Engineer: The target is an ABM domain-containing protein from Myxococcota, possibly just one domain of it, and the binder is a nanobody.

Target sequence: MANMVIAVYRPREGHEARLLEVVREHVPALRRLGLATARPPVVLRAKDGSLLEIFEWVSAEAVEKAHHHPEVQKLWARFEEVCEWTPLGALEEAKVPFSHFDLVEF

Starting nanobody: QVQLVESGGGLVQAGGSLRLSCAASGSTSSILRYGWYRQAPGKQRELVAVIMYSGITSYADSVEGRSTISSDNAKNTVYLQLSSLKPEDTAVYYCNASDFKPGYSEPSDDYWGQGTQVTVSS

This is the structural model for those sequences.
Amino acid sequence: MANMVIAVYRPREGHEARLLEVVREHVPALRRLGLATARPPVVLRAKDGSLLEIFEWVSAEAVEKAHHHPEVQKLWARFEEVCEWTPLGALEEAKVPFSHFDLVEF
Amino acid sequence: QVQLVESGGGLVQAGGSLRLSCAASGSTSSILRYGWYRQAPGKQRELVAVIMYSGITSYADSVEGRSTISSDNAKNTVYLQLSSLKPEDTAVYYCNASDFKPGYSEPSDDYWGQGTQVTVSS
């Protein structure tokens, strides 16, 4: 069963542009590997510079396959270089009922 | 289930070098990622270097060119070689091990050592 997720990437200082490039490649790479659905991702920027990537896995099994896939492992290592994965609840936007974000387009 | 013990810290003159070691024991077969972090007094803990089980490495800008992370999988040991040390490298250095679960709804299991002090005198 497909499922929607929200990933939150907090850029390391000075790596904001590189984070954008990695995110740009992320869902397209997953899609080419049959791991993400054809639903376009939504990418948002929070006030602190974090990016939120909202996308859809084809299944829970796709997540498992991603962890063992060499191309995905290389991609996620690039994320490690430029950002931290953080909880959604760490954002100031998570504290208000009508959160505003900037839309990021590629 | 995983225990990490750091060693190799100490007092060193600026410009010097140290090799930190992190010995892992316990249920290490699920570990896909090791990292070194550091925390200076009054600062937040920051990433220094990461090594993936595949051998892929990455480094924080503050230590790039001055550090090398490596592993000896036969000994379950991860090393951090620091060179050209500066007073701003003074911190407690922590080893981290993770089963590395980006994409899952549950958080990764992360294991931390007790830390080893590195002090760089000017």

Where is the site?

Analyst: Mostly on helices, including the target's V63, E64, H67, Q73, K74, W76, A77, E80 and E81, with W85 on a strand. Numbering is sequential along each chain, without an antibody scheme. The structures and binding effects are plausible, but all are computed rather than measured.

Engineer: Would S58R, in the nanobody's CDR2, be a gain or a loss for binding?

Analyst: A predicted loss. Serine rests against the target's E81, and with arginine no reliable binding arrangement emerges. Its charge should suit glutamate, so bulk may be the problem.

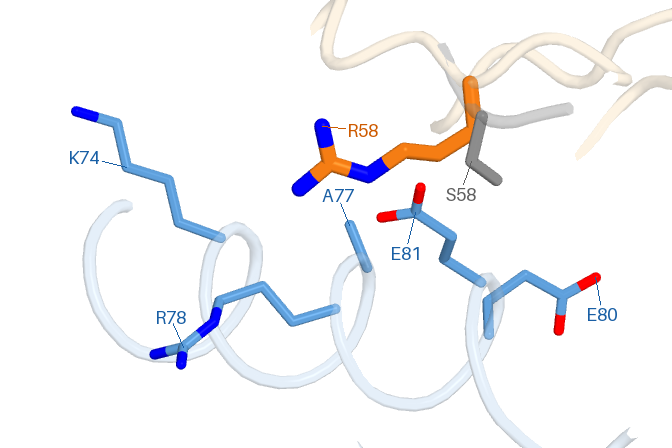
S58R near target A77, E80 and E81, with the old side chain gray, the new one orange and target residues blue. Here and below, any dashes link polar atoms that lie close in one sampled model; the description keeps to bonds found in a majority of the models.

Engineer: Is binding preserved with S58N?

Analyst: No, it's predicted to fall. Asparagine is much smaller than arginine, yet this design also lacks a dependable placement, leaving no new contacts to explain the result.

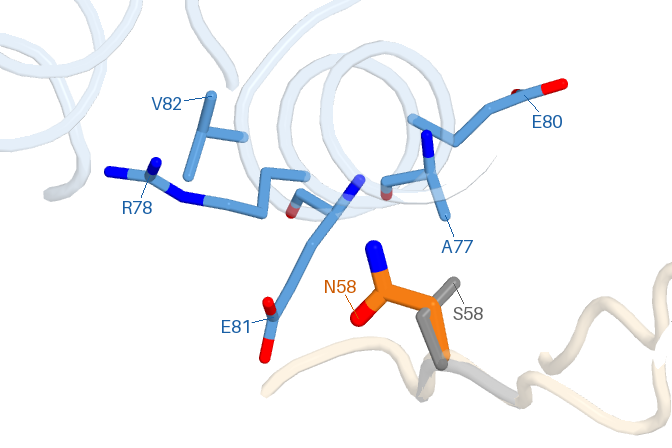
S58N laid onto the parent's pose, near target A77 and E81.

Engineer: Say whether R33I, in CDR1, hurts or helps.

Analyst: It hurts predicted binding. Arginine lies against the target's E80 and forms a salt bridge with it. Isoleucine cannot pair with that charge, which may be why the docking becomes uncertain.

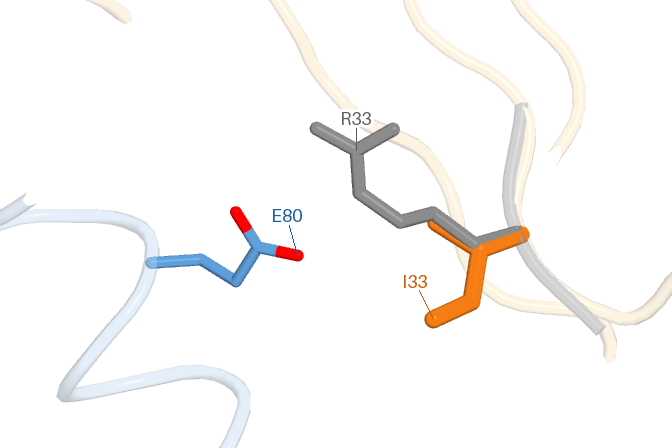
R33I laid onto the parent's pose, beside target E80.

Engineer: Would Y59F, in CDR2, be a gain or a loss?

Analyst: Neither, as modelled, so the parent stays. Tyrosine has no consistent target contact and phenylalanine only grazes the target's E81, suggesting the hydroxyl contributes little.

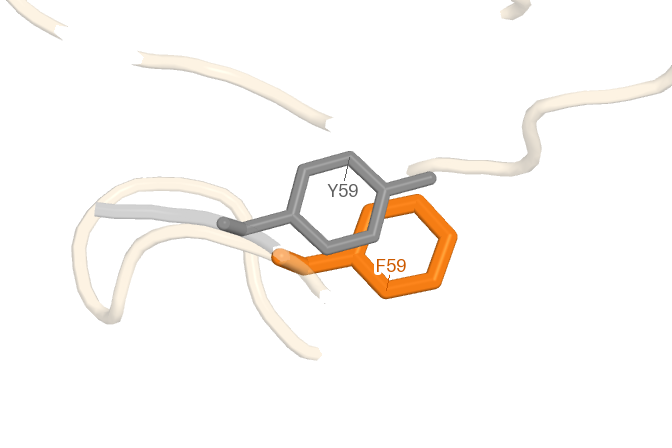
Y59F, with no target residue close enough to draw.

Engineer: Does binding survive K101R, in CDR3?

Analyst: Yes, and it's predicted to improve greatly, making this the new parent. Lysine brushes the target's H67, while arginine brushes both H67 and E64. Elsewhere, the binder's M52 gains contact with target A77, and its S58 hydrogen-bonds to that alanine's backbone. Arginine's broad charged group may suit E64, though such light contacts hardly explain so large a gain.

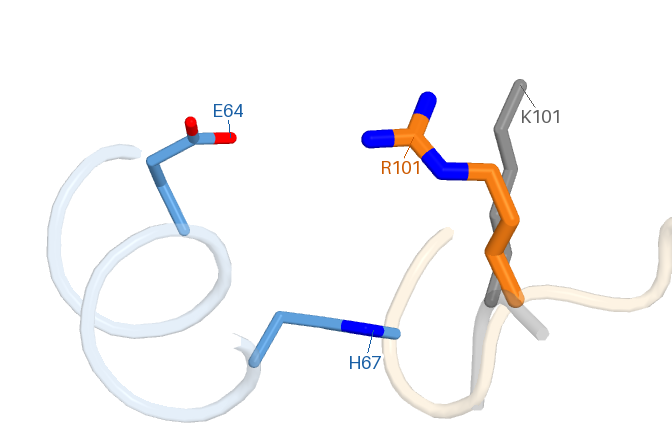
K101R beside target E64 and H67.

Engineer: Does I56V, in CDR2, hurt or help?

Analyst: It's expected to hurt. Isoleucine sits against the target's Q73 and K74, whereas valine just reaches A77, and the binder's M52 loses its A77 contact. One carbon shorter, valine probably covers this helix less well.

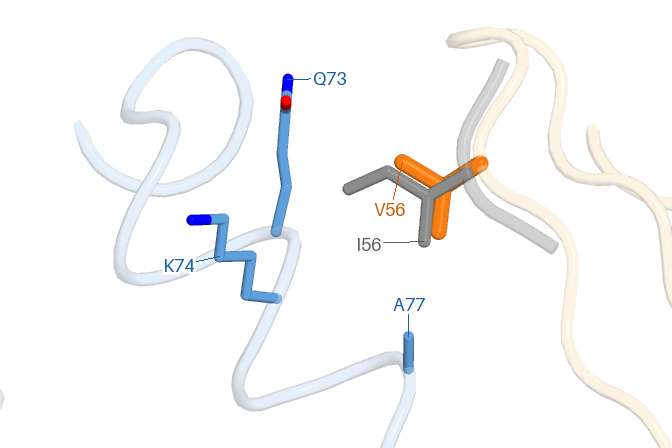
I56V near target Q73, K74 and A77.

Engineer: Is L32F, in CDR1, a gain or a loss?

Analyst: A predicted gain, and the parent becomes K101R+L32F. Leucine has no lasting contact, but phenylalanine lies against the target's W76 and E80, plausibly because its flat ring reaches more surface. The binder's M52 and I56 also pick up target E80 and A77, respectively. The gain comes despite binder S58 losing its hydrogen bond and binder D61 nearing the target's like-charged E81.

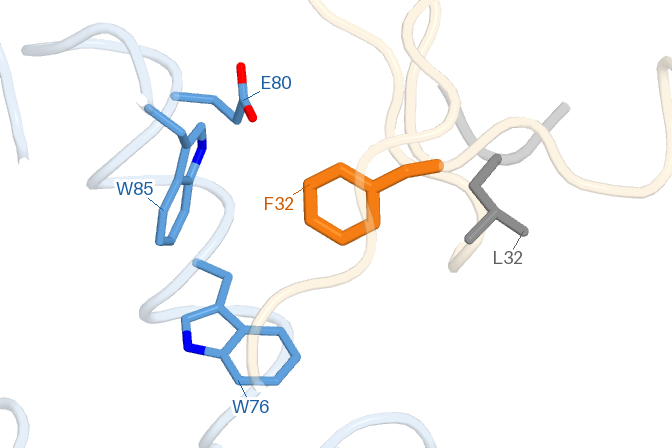
L32F near target W76, E80 and W85.

Engineer: Is binding preserved with P102G, in CDR3?

Analyst: No, predicted binding drops sharply. Proline nestles against the target's W76 and W85, and its backbone hydrogen-bonds to H67. Glycine holds none of these contacts, and the nanobody shifts, with its F32 leaving target E80 for H67 and Q73. Proline likely supplies both a nonpolar surface and loop stiffness.

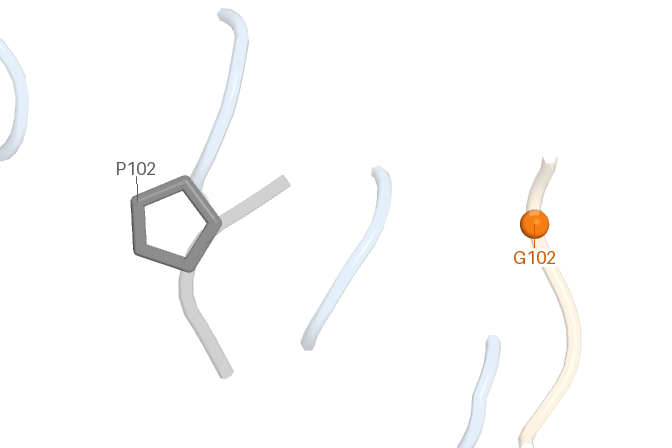
P102G, with the parent laid onto the new pose and no target residue close enough to draw.

Engineer: Say whether Y53H, in CDR2, hurts or helps.

Analyst: It hurts, by prediction. Tyrosine hydrogen-bonds to the backbone of target H67, a distance histidine apparently cannot span, since it makes no stable contact. The binder's F32 also loses target W76 and E80.

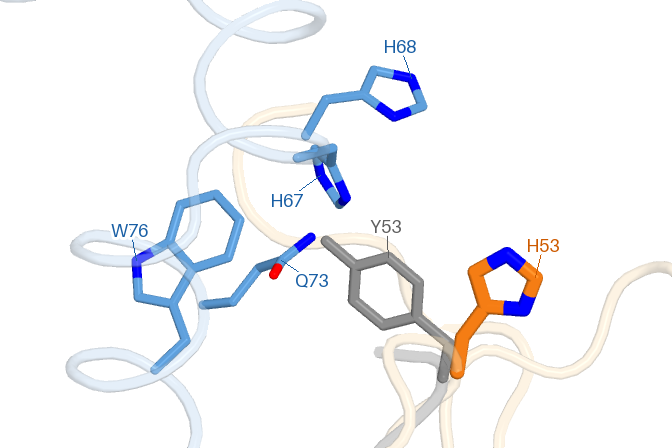
Y53H near target H67, H68, Q73 and W76.

Engineer: Would R33D be a gain or a loss?

Analyst: A computed loss. The salt bridge to target E80 gives way to two neighboring negative charges, which presumably repel. The binder's F32 and M52 come off E80 too, although its S58 regains the hydrogen bond to target A77.

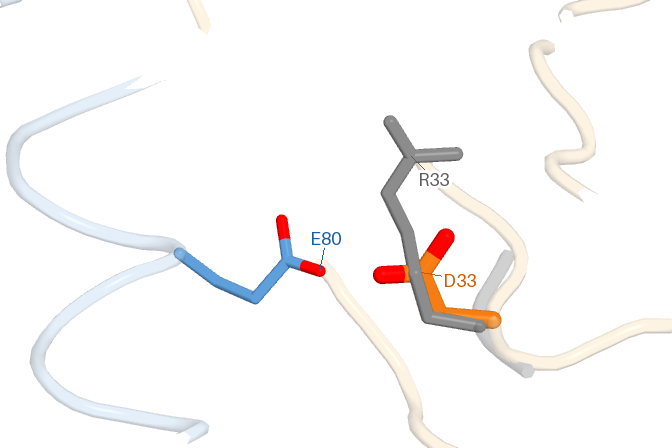
R33D beside target E80.

Engineer: Does binding hold up with F100W, in CDR3?

Analyst: No, it's predicted to be far weaker. Phenylalanine leans on the target's W85, while the tryptophan design has no trustworthy fit. The larger double ring may lack room there.

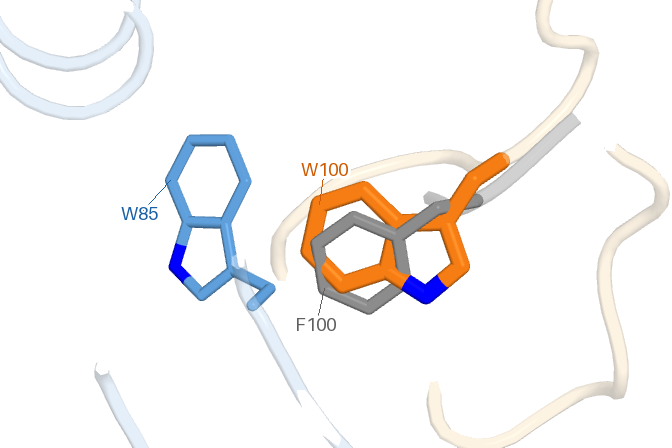
F100W beside target W85.

Engineer: Does R101L hurt or help?

Analyst: It hurts in the model. Leucine makes fuller contact with target H67 than arginine does, but removes the positive charge near target E64. The binder's F32 also trades target W76 and E80 for H67. Since lysine fares worse than arginine too, shape and charge may both matter.

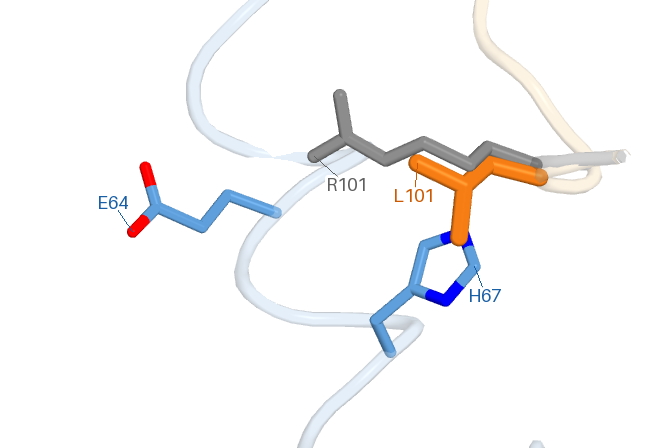
R101L beside target E64 and H67.

Engineer: Is Y104L, in CDR3, a gain or a loss?

Analyst: A predicted loss. Tyrosine covers the target's V63 and H67 and hydrogen-bonds to E64. Leucine keeps only V63, suggesting it is too short to cover the patch.

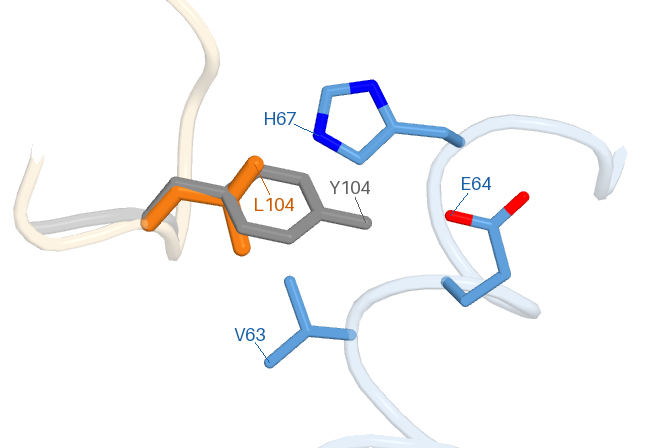
Y104L near target V63, E64 and H67.

Engineer: Is binding preserved when S58N is made on the current parent?

Analyst: Yes, essentially preserved in the prediction, though the change isn't kept. Asparagine retains the contact with target E81 and adds a hydrogen bond to the backbone of A77, while the binder's F32 loses target E80. These may offset each other. The same change sets back the starting nanobody, so its effect seems to depend on the surrounding interface.

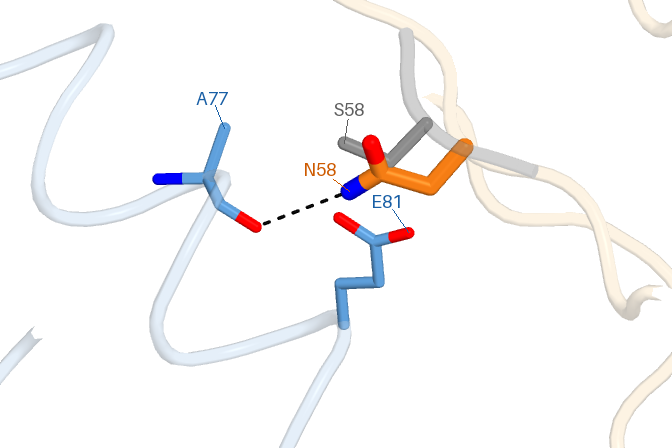
S58N beside target A77 and E81.

Engineer: Say whether Y104F hurts or helps.

Analyst: Neither, as computed, and the parent keeps tyrosine. Phenylalanine gives up the hydrogen bond but lies against target V63, E64 and H67, and the binder's R101 gains a salt bridge to E64. Set beside leucine, this suggests the ring matters more than the hydroxyl, although the new bridge may be compensating.

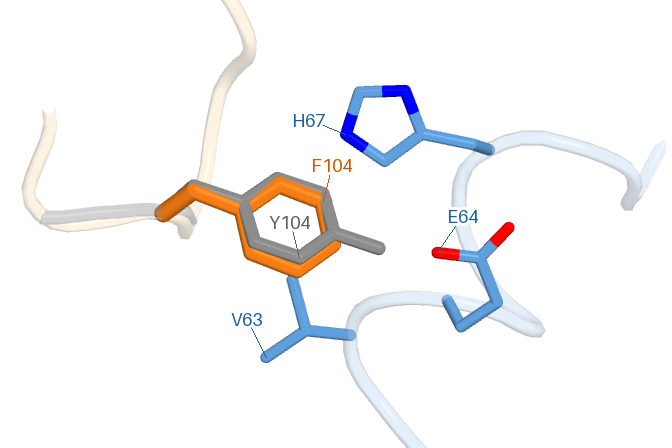
Y104F near target V63, E64 and H67.

Engineer: Would Y53P be a gain or a loss?

Analyst: A large predicted loss. Proline drops the hydrogen bond to target H67 and finds no regular partner. The binder's F32 and M52 leave target E80 for other residues, and its S54 loses target Q73. Proline may also distort CDR2, which could explain why it costs more than histidine.

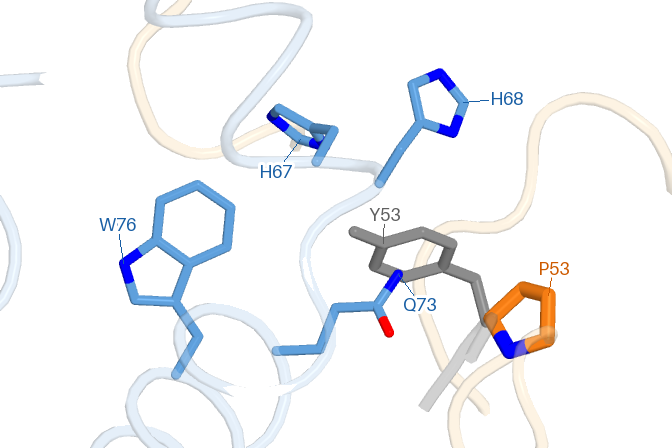
Y53P near target H67, H68, Q73 and W76.

Engineer: Is binding preserved with G103P, in CDR3?

Analyst: No, it's predicted to fall steeply. Glycine only skims the target's W57 and V63, yet with proline no convincing complex appears. Those faint contacts don't explain it. The loop may need a backbone shape that proline forbids.

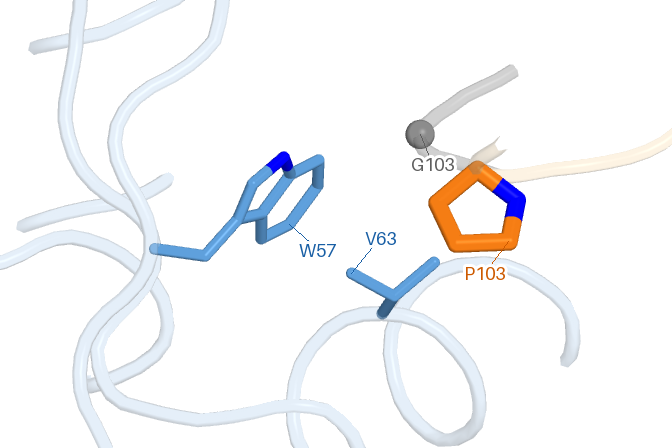
G103P laid onto the parent's pose, near target W57 and V63.

Engineer: Which design comes out best overall?

Analyst: K101R+L32F, with far better predicted binding than the start and a confidently modelled interface.

Its sequence: QVQLVESGGGLVQAGGSLRLSCAASGSTSSIFRYGWYRQAPGKQRELVAVIMYSGITSYADSVEGRSTISSDNAKNTVYLQLSSLKPEDTAVYYCNASDFRPGYSEPSDDYWGQGTQVTVSS

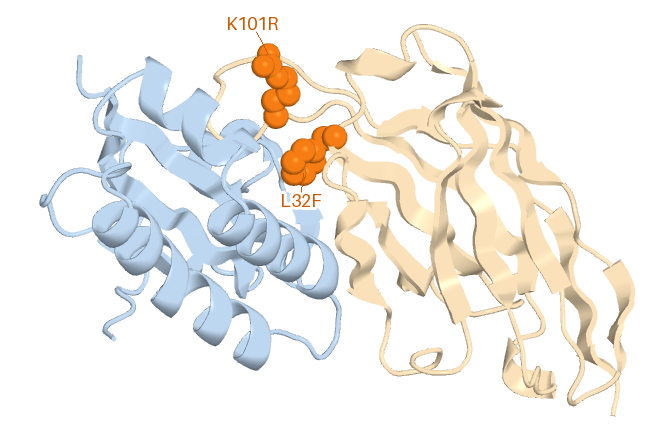
The whole complex, with the target pale blue, the binder pale orange and the K101R+L32F side chains as orange spheres.

Engineer: What does this target want from a binder?

Analyst: The predictions favor arginine near its glutamates: binder R33 pairing with target E80, and binder R101 near target E64. They favor rings against the target's W76 and W85, supplied by the binder's F32, F100 and P102, and either tyrosine or phenylalanine at binder position 104, over target V63 and H67. In CDR2 they favor Y53 reaching the target's backbone, I56 covering the helix, and a small polar residue at 58, where serine is the more dependable choice.

On the binder, they disfavor an acidic or nonpolar residue at 33, leucine at 101, shortening to histidine at 53, valine at 56 or leucine at 104, and enlarging to arginine at 58 or tryptophan at 100. Some of the largest predicted losses accompany changes in backbone freedom, so keep P102 and G103, and avoid proline at 53.